# Mutating a minibinder against a NUDIX domain-containing protein

The target is a NUDIX domain-containing protein from Paenibacillus paeoniae.

Target sequence: MFRRIAIHIFFDRWRIFLNPKIMKVVAYITRTVPGNPESIQLLVNVHTDLPEAGIQVPAGTIEAGETAEVAVIREVYEETGLNEATIIAKITEYDYFYEPRKEIHQRNVFLLSLNEKPKDEWETTEVTPSGHIIKLRHYWIDINSEIELAVGQGDFIHVIESLVNNE

Starting binder sequence: GSRLLDAKDFNVGDLKFRLELWEEEEPDGSYPDVLDLKVSRGGKTLTYVVTFEGEEPDPSFDEAYEIMKELMKDYADFFAEQLDAL

Predicted structure:
Amino acid sequence: MFRRIAIHIFFDRWRIFLNPKIMKVVAYITRTVPGNPESIQLLVNVHTDLPEAGIQVPAGTIEAGETAEVAVIREVYEETGLNEATIIAKITEYDYFYEPRKEIHQRNVFLLSLNEKPKDEWETTEVTPSGHIIKLRHYWIDINSEIELAVGQGDFIHVIESLVNNE
Amino acid sequence: GSRLLDAKDFNVGDLKFRLELWEEEEPDGSYPDVLDLKVSRGGKTLTYVVTFEGEEPDPSFDEAYEIMKELMKDYADFFAEQLDAL
């Protein structure tokens, strides 16, 4: 199995790094608290067998030939089982340096809403490319909470409120 | 968000390379310049972020382009292998 490989070149007075850029999606799935439209909640997950992985949002790699919009809907379904999420907006795209693999992840961040009534909490199972089984527990946090998401996934949560209010 | 500021193409054999200069948003609200190198063949594309490190100022976009055009001559087989693995 080939991995994308970073290259380090010495040339003249420079050290030149070429780090693979991997196209990623990140899903901010939101709901309002019933009876309180000013209170916006974000869907997060934890890996129940690996708590040190931290609190995350649905995310994944854009596959070859796939648009970011198709990818984010697919990843949401694969990780959460939700198949009726609707893209409200593309929040931004930005680069994140993923140090463990020396990769640059271009994160395409989307705001999504659900057409179905969301559960407050549920579990799903995901199988990694290596065949390991991951158990995920999904639940909601307030977007104004001070809870920190893993790997900088929460860096654009602050934008959600203005986008919801403009809708 | 991001904005493409400049781009230049070159070829090495049947590999097409494109160096792109981007202005990209960081979470802290800054917009640093970022260099992307795209390599493609037969409808497959790989993208790399190019970083110059050293004690001297970074090269200009035109300087970076000339450096990449020269250096990639030595890496054609490597990139062909990476593209084939997609």

All structures and effects described here come from computational prediction, and binding has not been measured.

## Round 1: A85M

A85M is expected to make little difference and is not kept. Near the end of the binder's helix, alanine and methionine both rest against target F2, so the longer side chain finds no new partner.

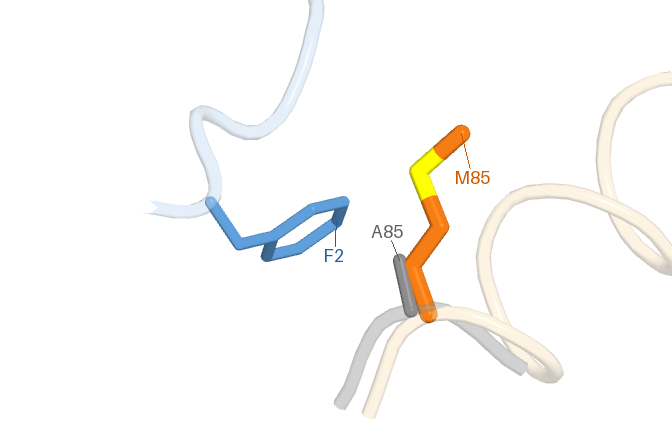
A85M beside target F2, with the old side chain in gray, the new one in orange and the target in blue. Dashes in these pictures mark polar contacts in a single prediction; a bond that most other predictions lack is treated as absent in the text.

## Round 2: E56R

E56R is predicted to be neutral, and the baseline stands. The binder's loop glutamate lies against target R13, whereas arginine makes no lasting contact, suggesting that this side-chain interaction is dispensable.

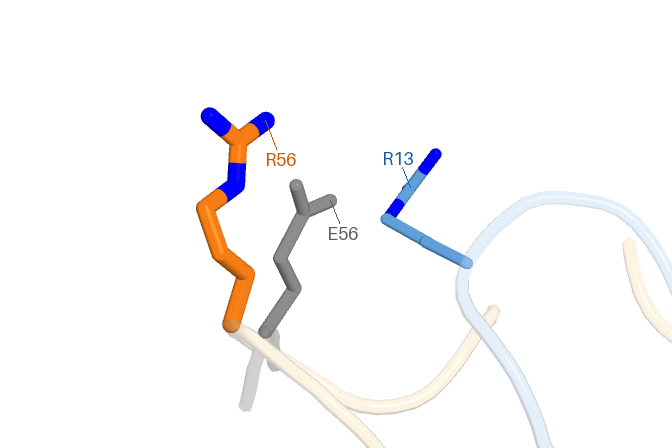
E56R with target R13.

## Round 3: E25D/P27Y/D36Q

E25D/P27Y/D36Q is expected to hurt and is dropped. In a binder loop, the shorter D25 loses the hydrogen bond to target T92, while Y27 retains target F156 but leaves Y94 and D155. On strand 3, neutral Q36 gives up the salt bridge to target K21. Binder G1 and S2 also lose their hydrogen bonds to target T92 and E93. Any of these losses could contribute.

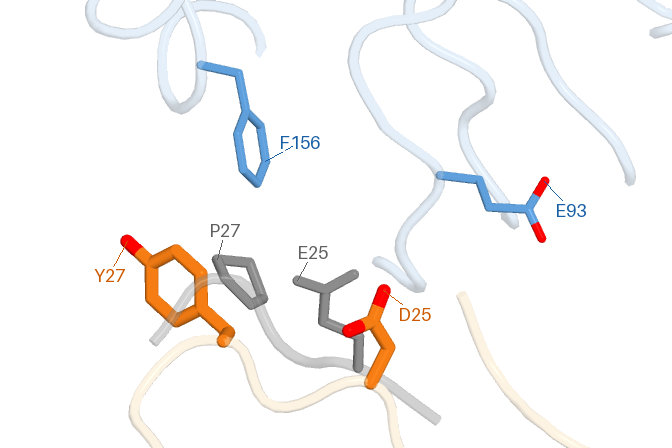
P27Y and E25D with target E93 and F156, the old binder overlaid on the new pose.

## Round 4: T51S/E53K/M72Q/E81R

No real change is expected from T51S/E53K/M72Q/E81R, so the baseline stays. Positions 51 and 53 on binder strand 4 pair with target F17 and R15 through backbone hydrogen bonds, which survive the change of side chains. In the helix, Q72 only grazes target L18, where methionine packed, and position 81 has no stable partner before or after.

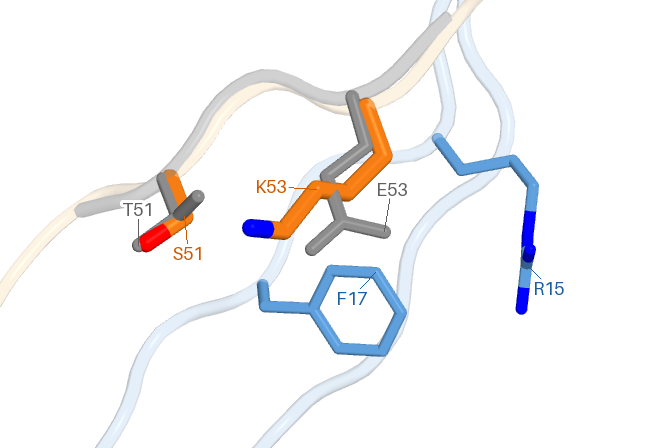
E53K and T51S with target R15 and F17.

## Round 5: E26Q

E26Q is expected to help and enters the baseline. This binder loop residue brushes target F156 as glutamate, and both F156 and D95 as glutamine. Such light contacts explain little, although removing a negative charge near target D95 may ease repulsion.

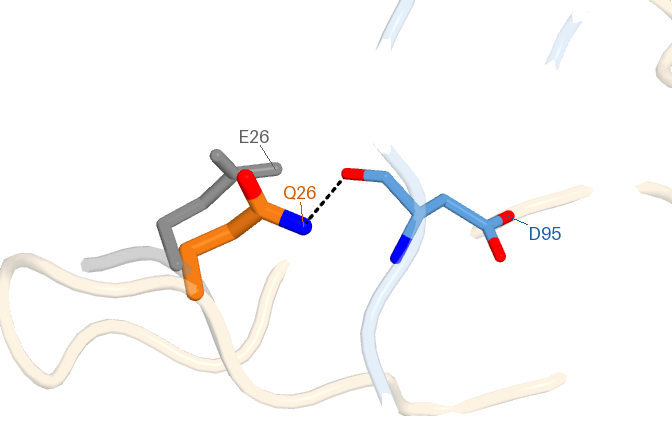
E26Q with target D95.

## Round 6: G13E/Q26E/Y31L

G13E/Q26E/Y31L is expected to hurt and is set aside. None of the three new loop residues holds a target contact, and neighboring binder E25 loses its hydrogen bond to target T92 and its packing against F156. Reversing round 5 is a plausible cause, but the other mutations may share the cost.

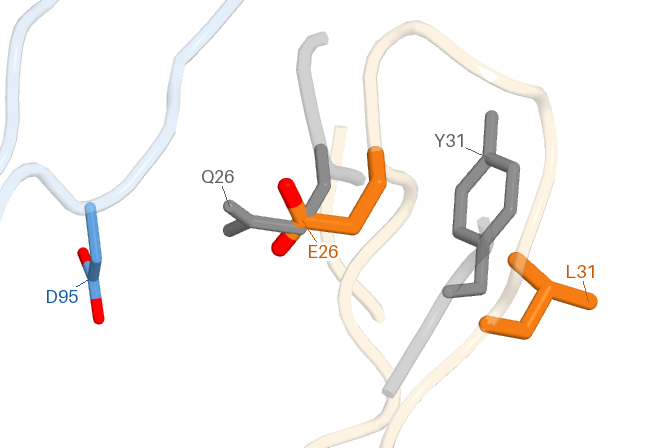
Q26E and Y31L with target D95.

## Round 7: Q26E/P27G/D58E/Y75F

Together, Q26E/P27G/D58E/Y75F are expected to hurt, leaving the baseline unchanged. Without the proline ring, binder G27 only skims target Y94, D155 and F156. Binder E58 loses a faint contact with target W14, and F75 in the helix keeps target I9 but loses I7. A floppier loop and the restored charge at 26 may outweigh a new backbone hydrogen bond from binder E25 to target D95.

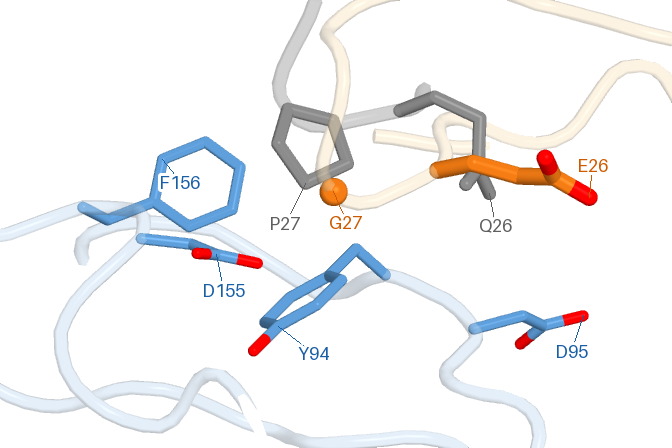
P27G and Q26E with target Y94, D95, D155 and F156.

## Round 8: A80S

A80S is expected neither to help nor to hurt, and is not adopted here. This binder helix position has no persistent contact with the target as either alanine or serine.

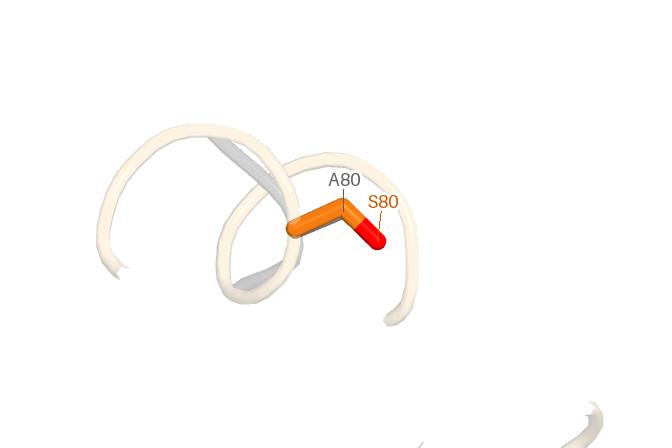
A80S, with no target residue near enough to draw.

## Round 9: Q26Y/V34I/D36S/F52Y

Q26Y/V34I/D36S/F52Y is expected to hurt badly and is discarded. The variant cannot be placed reliably on the target, so its contacts are unknown. In the baseline, binder Q26 and V34 brush target D95, binder D36 forms a salt bridge with target K21, and binder F52 sits against target W14 and I16. Serine cannot keep that bridge, and a tyrosine hydroxyl may suit the nonpolar patch poorly, but neither effect is isolated.

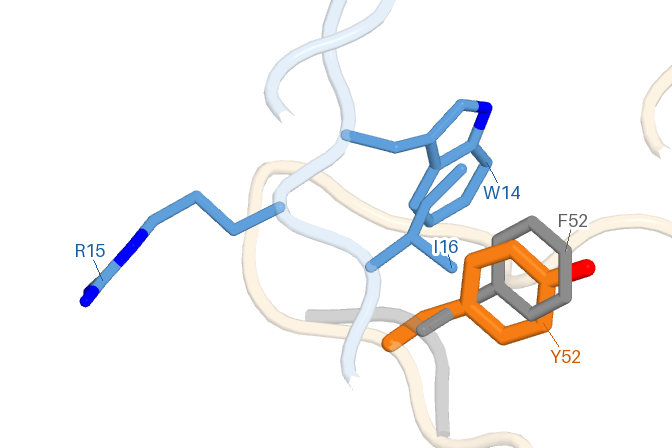
F52Y with target W14, R15 and I16, the variant overlaid on the earlier design's pose.

## Round 10: E24R/L35V/D74E

E24R/L35V/D74E is expected to help, and all three mutations are carried forward. On binder strand 2, E24 forms a salt bridge with target K21 but lies near the like-charged D95. Arginine reverses this arrangement, bridging to target D95 and packing against it and Q106, at the price of lying near K21.

The trade may pay because binder D36 still pairs with target K21, giving both target charges a partner. Binder positions 35 and 74 make no stable contact, although indirect effects remain possible. The gain comes despite binder M72 and Y75 losing their packing against target L18 and I7, respectively.

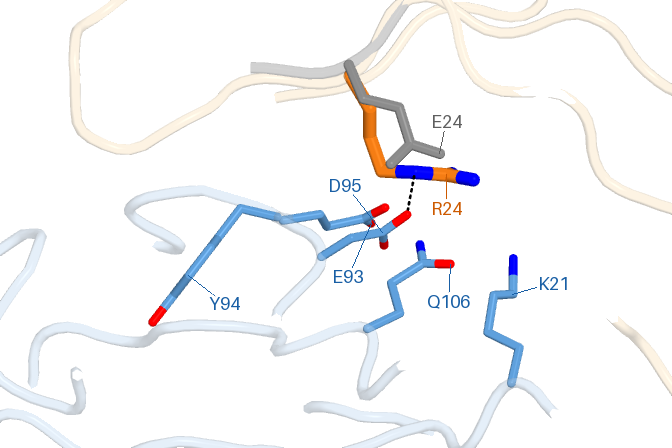
E24R with target K21, E93, Y94, D95 and Q106.

## Round 11: E25P

The expected effect of E25P is negligible, so glutamate stays. Proline gives up the hydrogen bond to target T92 and the packing against F156, and binder G1 and S2 each lose a hydrogen bond. A new one from binder Q26 to the backbone of target D95 may compensate.

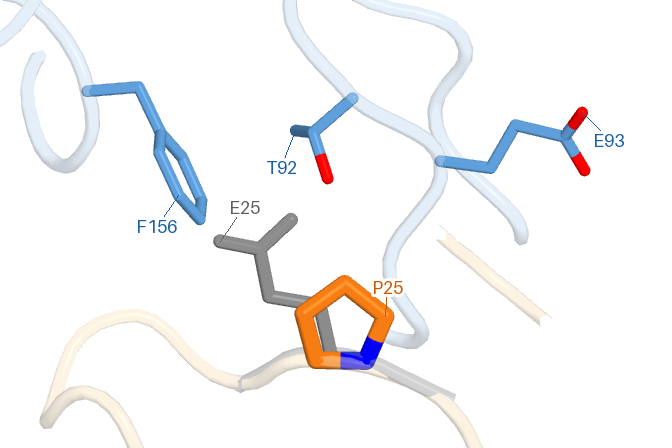
E25P with target T92, E93 and F156.

## Round 12: G1E/E25I/P27R/D36Y

G1E/E25I/P27R/D36Y is expected to hurt greatly and is not kept. Binder I25 and R27 both gain backbone hydrogen bonds to target D95, and R27 adds a salt bridge to target D155. However, the binder's first two residues lose their hydrogen bonds to target T92 and E93, and Y36 touches target K21 without balancing its charge. These losses may matter more than the added loop contacts.

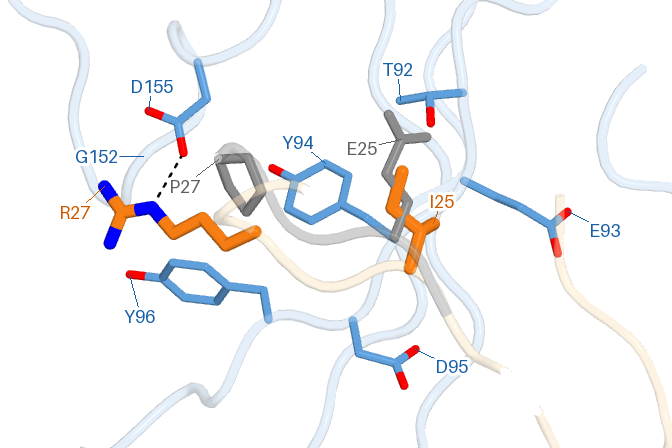
P27R and E25I with target T92, E93, Y94, D95, Y96 and D155.

## Round 13: Y48F

Y48F is predicted to leave matters much as they are, and the baseline holds. Either ring on binder strand 4 lies against target L18, N19 and P20, so the hydroxyl appears unnecessary.

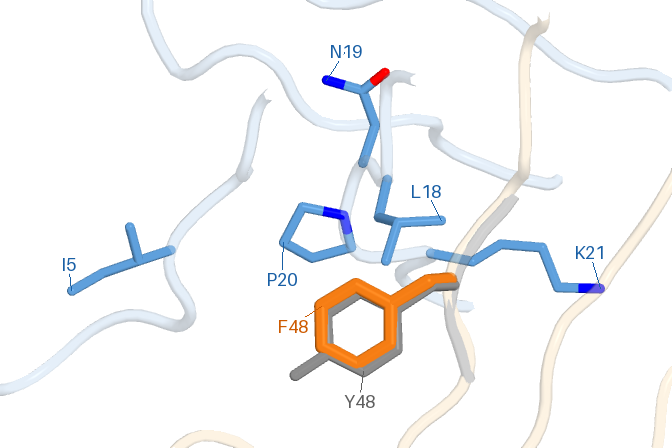
Y48F with target I5, L18, N19, P20 and K21.

## Round 14: D36E/V49A/F79P

The combination D36E/V49A/F79P is expected to hurt and is left behind. Binder E36 preserves the salt bridge to target K21. On strand 4, the smaller A49 keeps its backbone bond to target N19 and its contact with I104, but no longer reaches K21. Binder P79 still meets target I7, yet proline lacks the amide hydrogen that a helix uses. Thinner packing and a strained helix are both plausible causes.

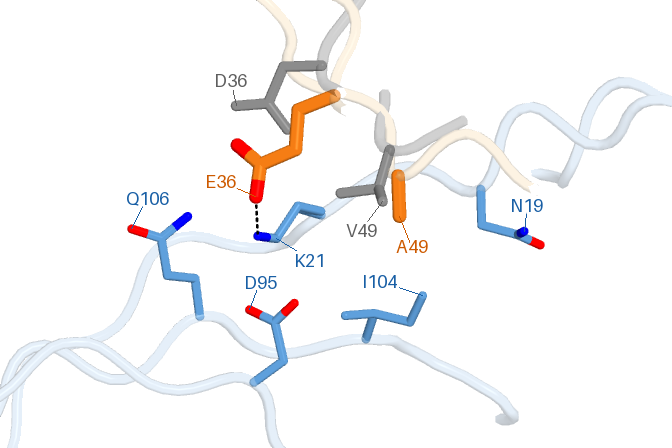
V49A and D36E with target N19, K21, D95, I104 and Q106.

## Round 15: P27D/Y31L/E56P/A80S

P27D/Y31L/E56P/A80S is expected to help, and the whole set joins the baseline. Binder D27 keeps target Y94, exchanges D155 and F156 for Y96, and makes a backbone hydrogen bond to D95. Binder E25 also pairs with that backbone. Replacing proline frees an amide hydrogen, which may help the loop follow the target strand.

Binder P56 only grazes target R13, but neighboring E55 gains a backbone hydrogen bond to it. Binder L31 and S80 have no lasting contacts, and A80S alone was neutral. Positions 27 and 56 are thus the likelier contributors, though neither mutation is tested alone.

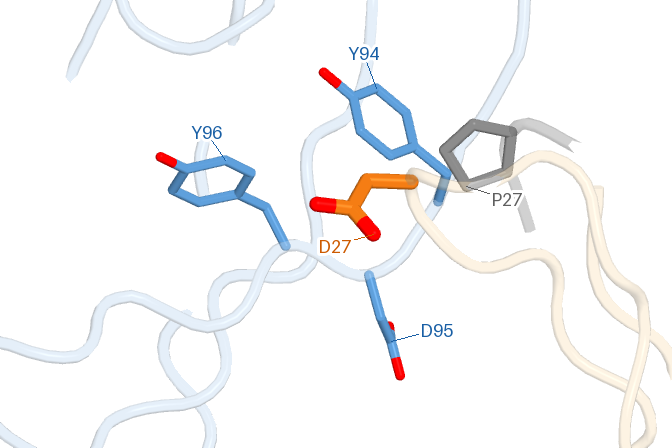
P27D with target Y94, D95 and Y96, the old binder overlaid on the new pose.

## Round 16: I67V

Little change is expected from I67V, and isoleucine remains. In the binder's helix, the shorter valine keeps target F11 but loses W14, apparently a tolerable loss while binder F52 and P59 still cover that ring.

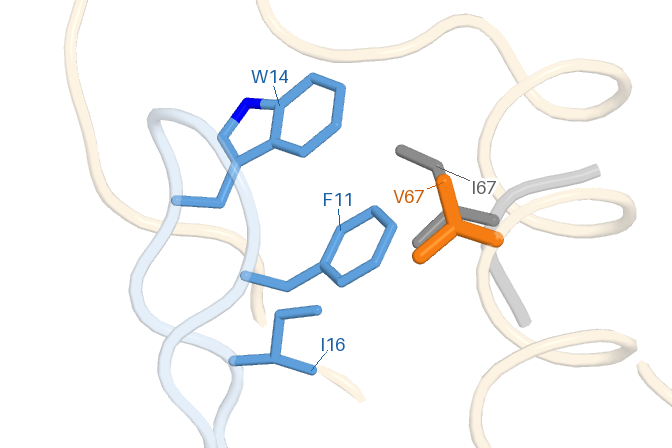
I67V with target F11, W14 and I16.

## Round 17: E25D/F79L/Q82K

E25D/F79L/Q82K is expected to hurt severely and is dropped. Binder D25 loses glutamate's contacts with target T92, Y94 and D95, and binder G1 and S2 lose their hydrogen bonds too. In the helix, L79 only brushes target I7, while position 82 remains peripheral. The resemblance to round 3 suggests that aspartate suits position 25 poorly, although both rounds include other mutations.

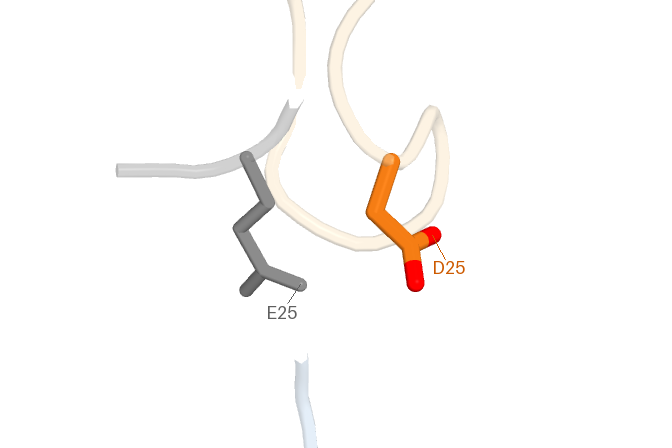
E25D, the old binder overlaid on the new pose, with no target residue near enough to draw.

## The resulting design

The best design comes from round 15 and carries E24R/E26Q/P27D/Y31L/L35V/E56P/D74E/A80S. It is predicted to be far better than the start, with a confidently modelled interface.

Final sequence: GSRLLDAKDFNVGDLKFRLELWEREQDDGSLPDVVDLKVSRGGKTLTYVVTFEGEPPDPSFDEAYEIMKELMKEYADFFSEQLDAL

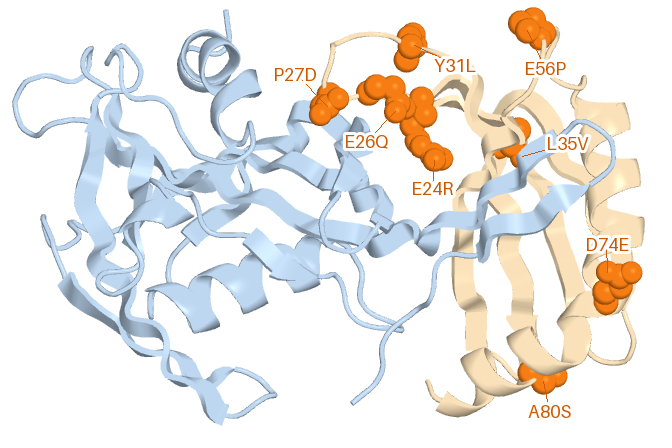
The final complex, with the target in pale blue, the binder in pale orange and the side chains that differ from the start as orange spheres.

## What this target wants from a binder

The predictions favor a binder strand whose positions 47, 49, 51 and 53 pair through the backbone with target K21, N19, F17 and R15. Side chains can vary at 51 and 53. Aromatic rings at binder 48 and 52, with hydrophobic helix residues at 67, 71, 75, 78 and 79, cover the target's nonpolar surface from I7 to P20.

They also favor an acid at binder 36 for target K21, arginine at 24 for target D95, and neutral glutamine at 26. Binder G1, S2, E25 and D27 hold the target strand from T92 to Y96, largely through hydrogen bonds.

Changes to avoid, all inferred from combined mutations, are aspartate at binder 25, an uncharged residue at 36, and a smaller residue at 49 together with proline in the helix. Added loop contacts alone are no assurance of better predicted binding when other anchors are lost.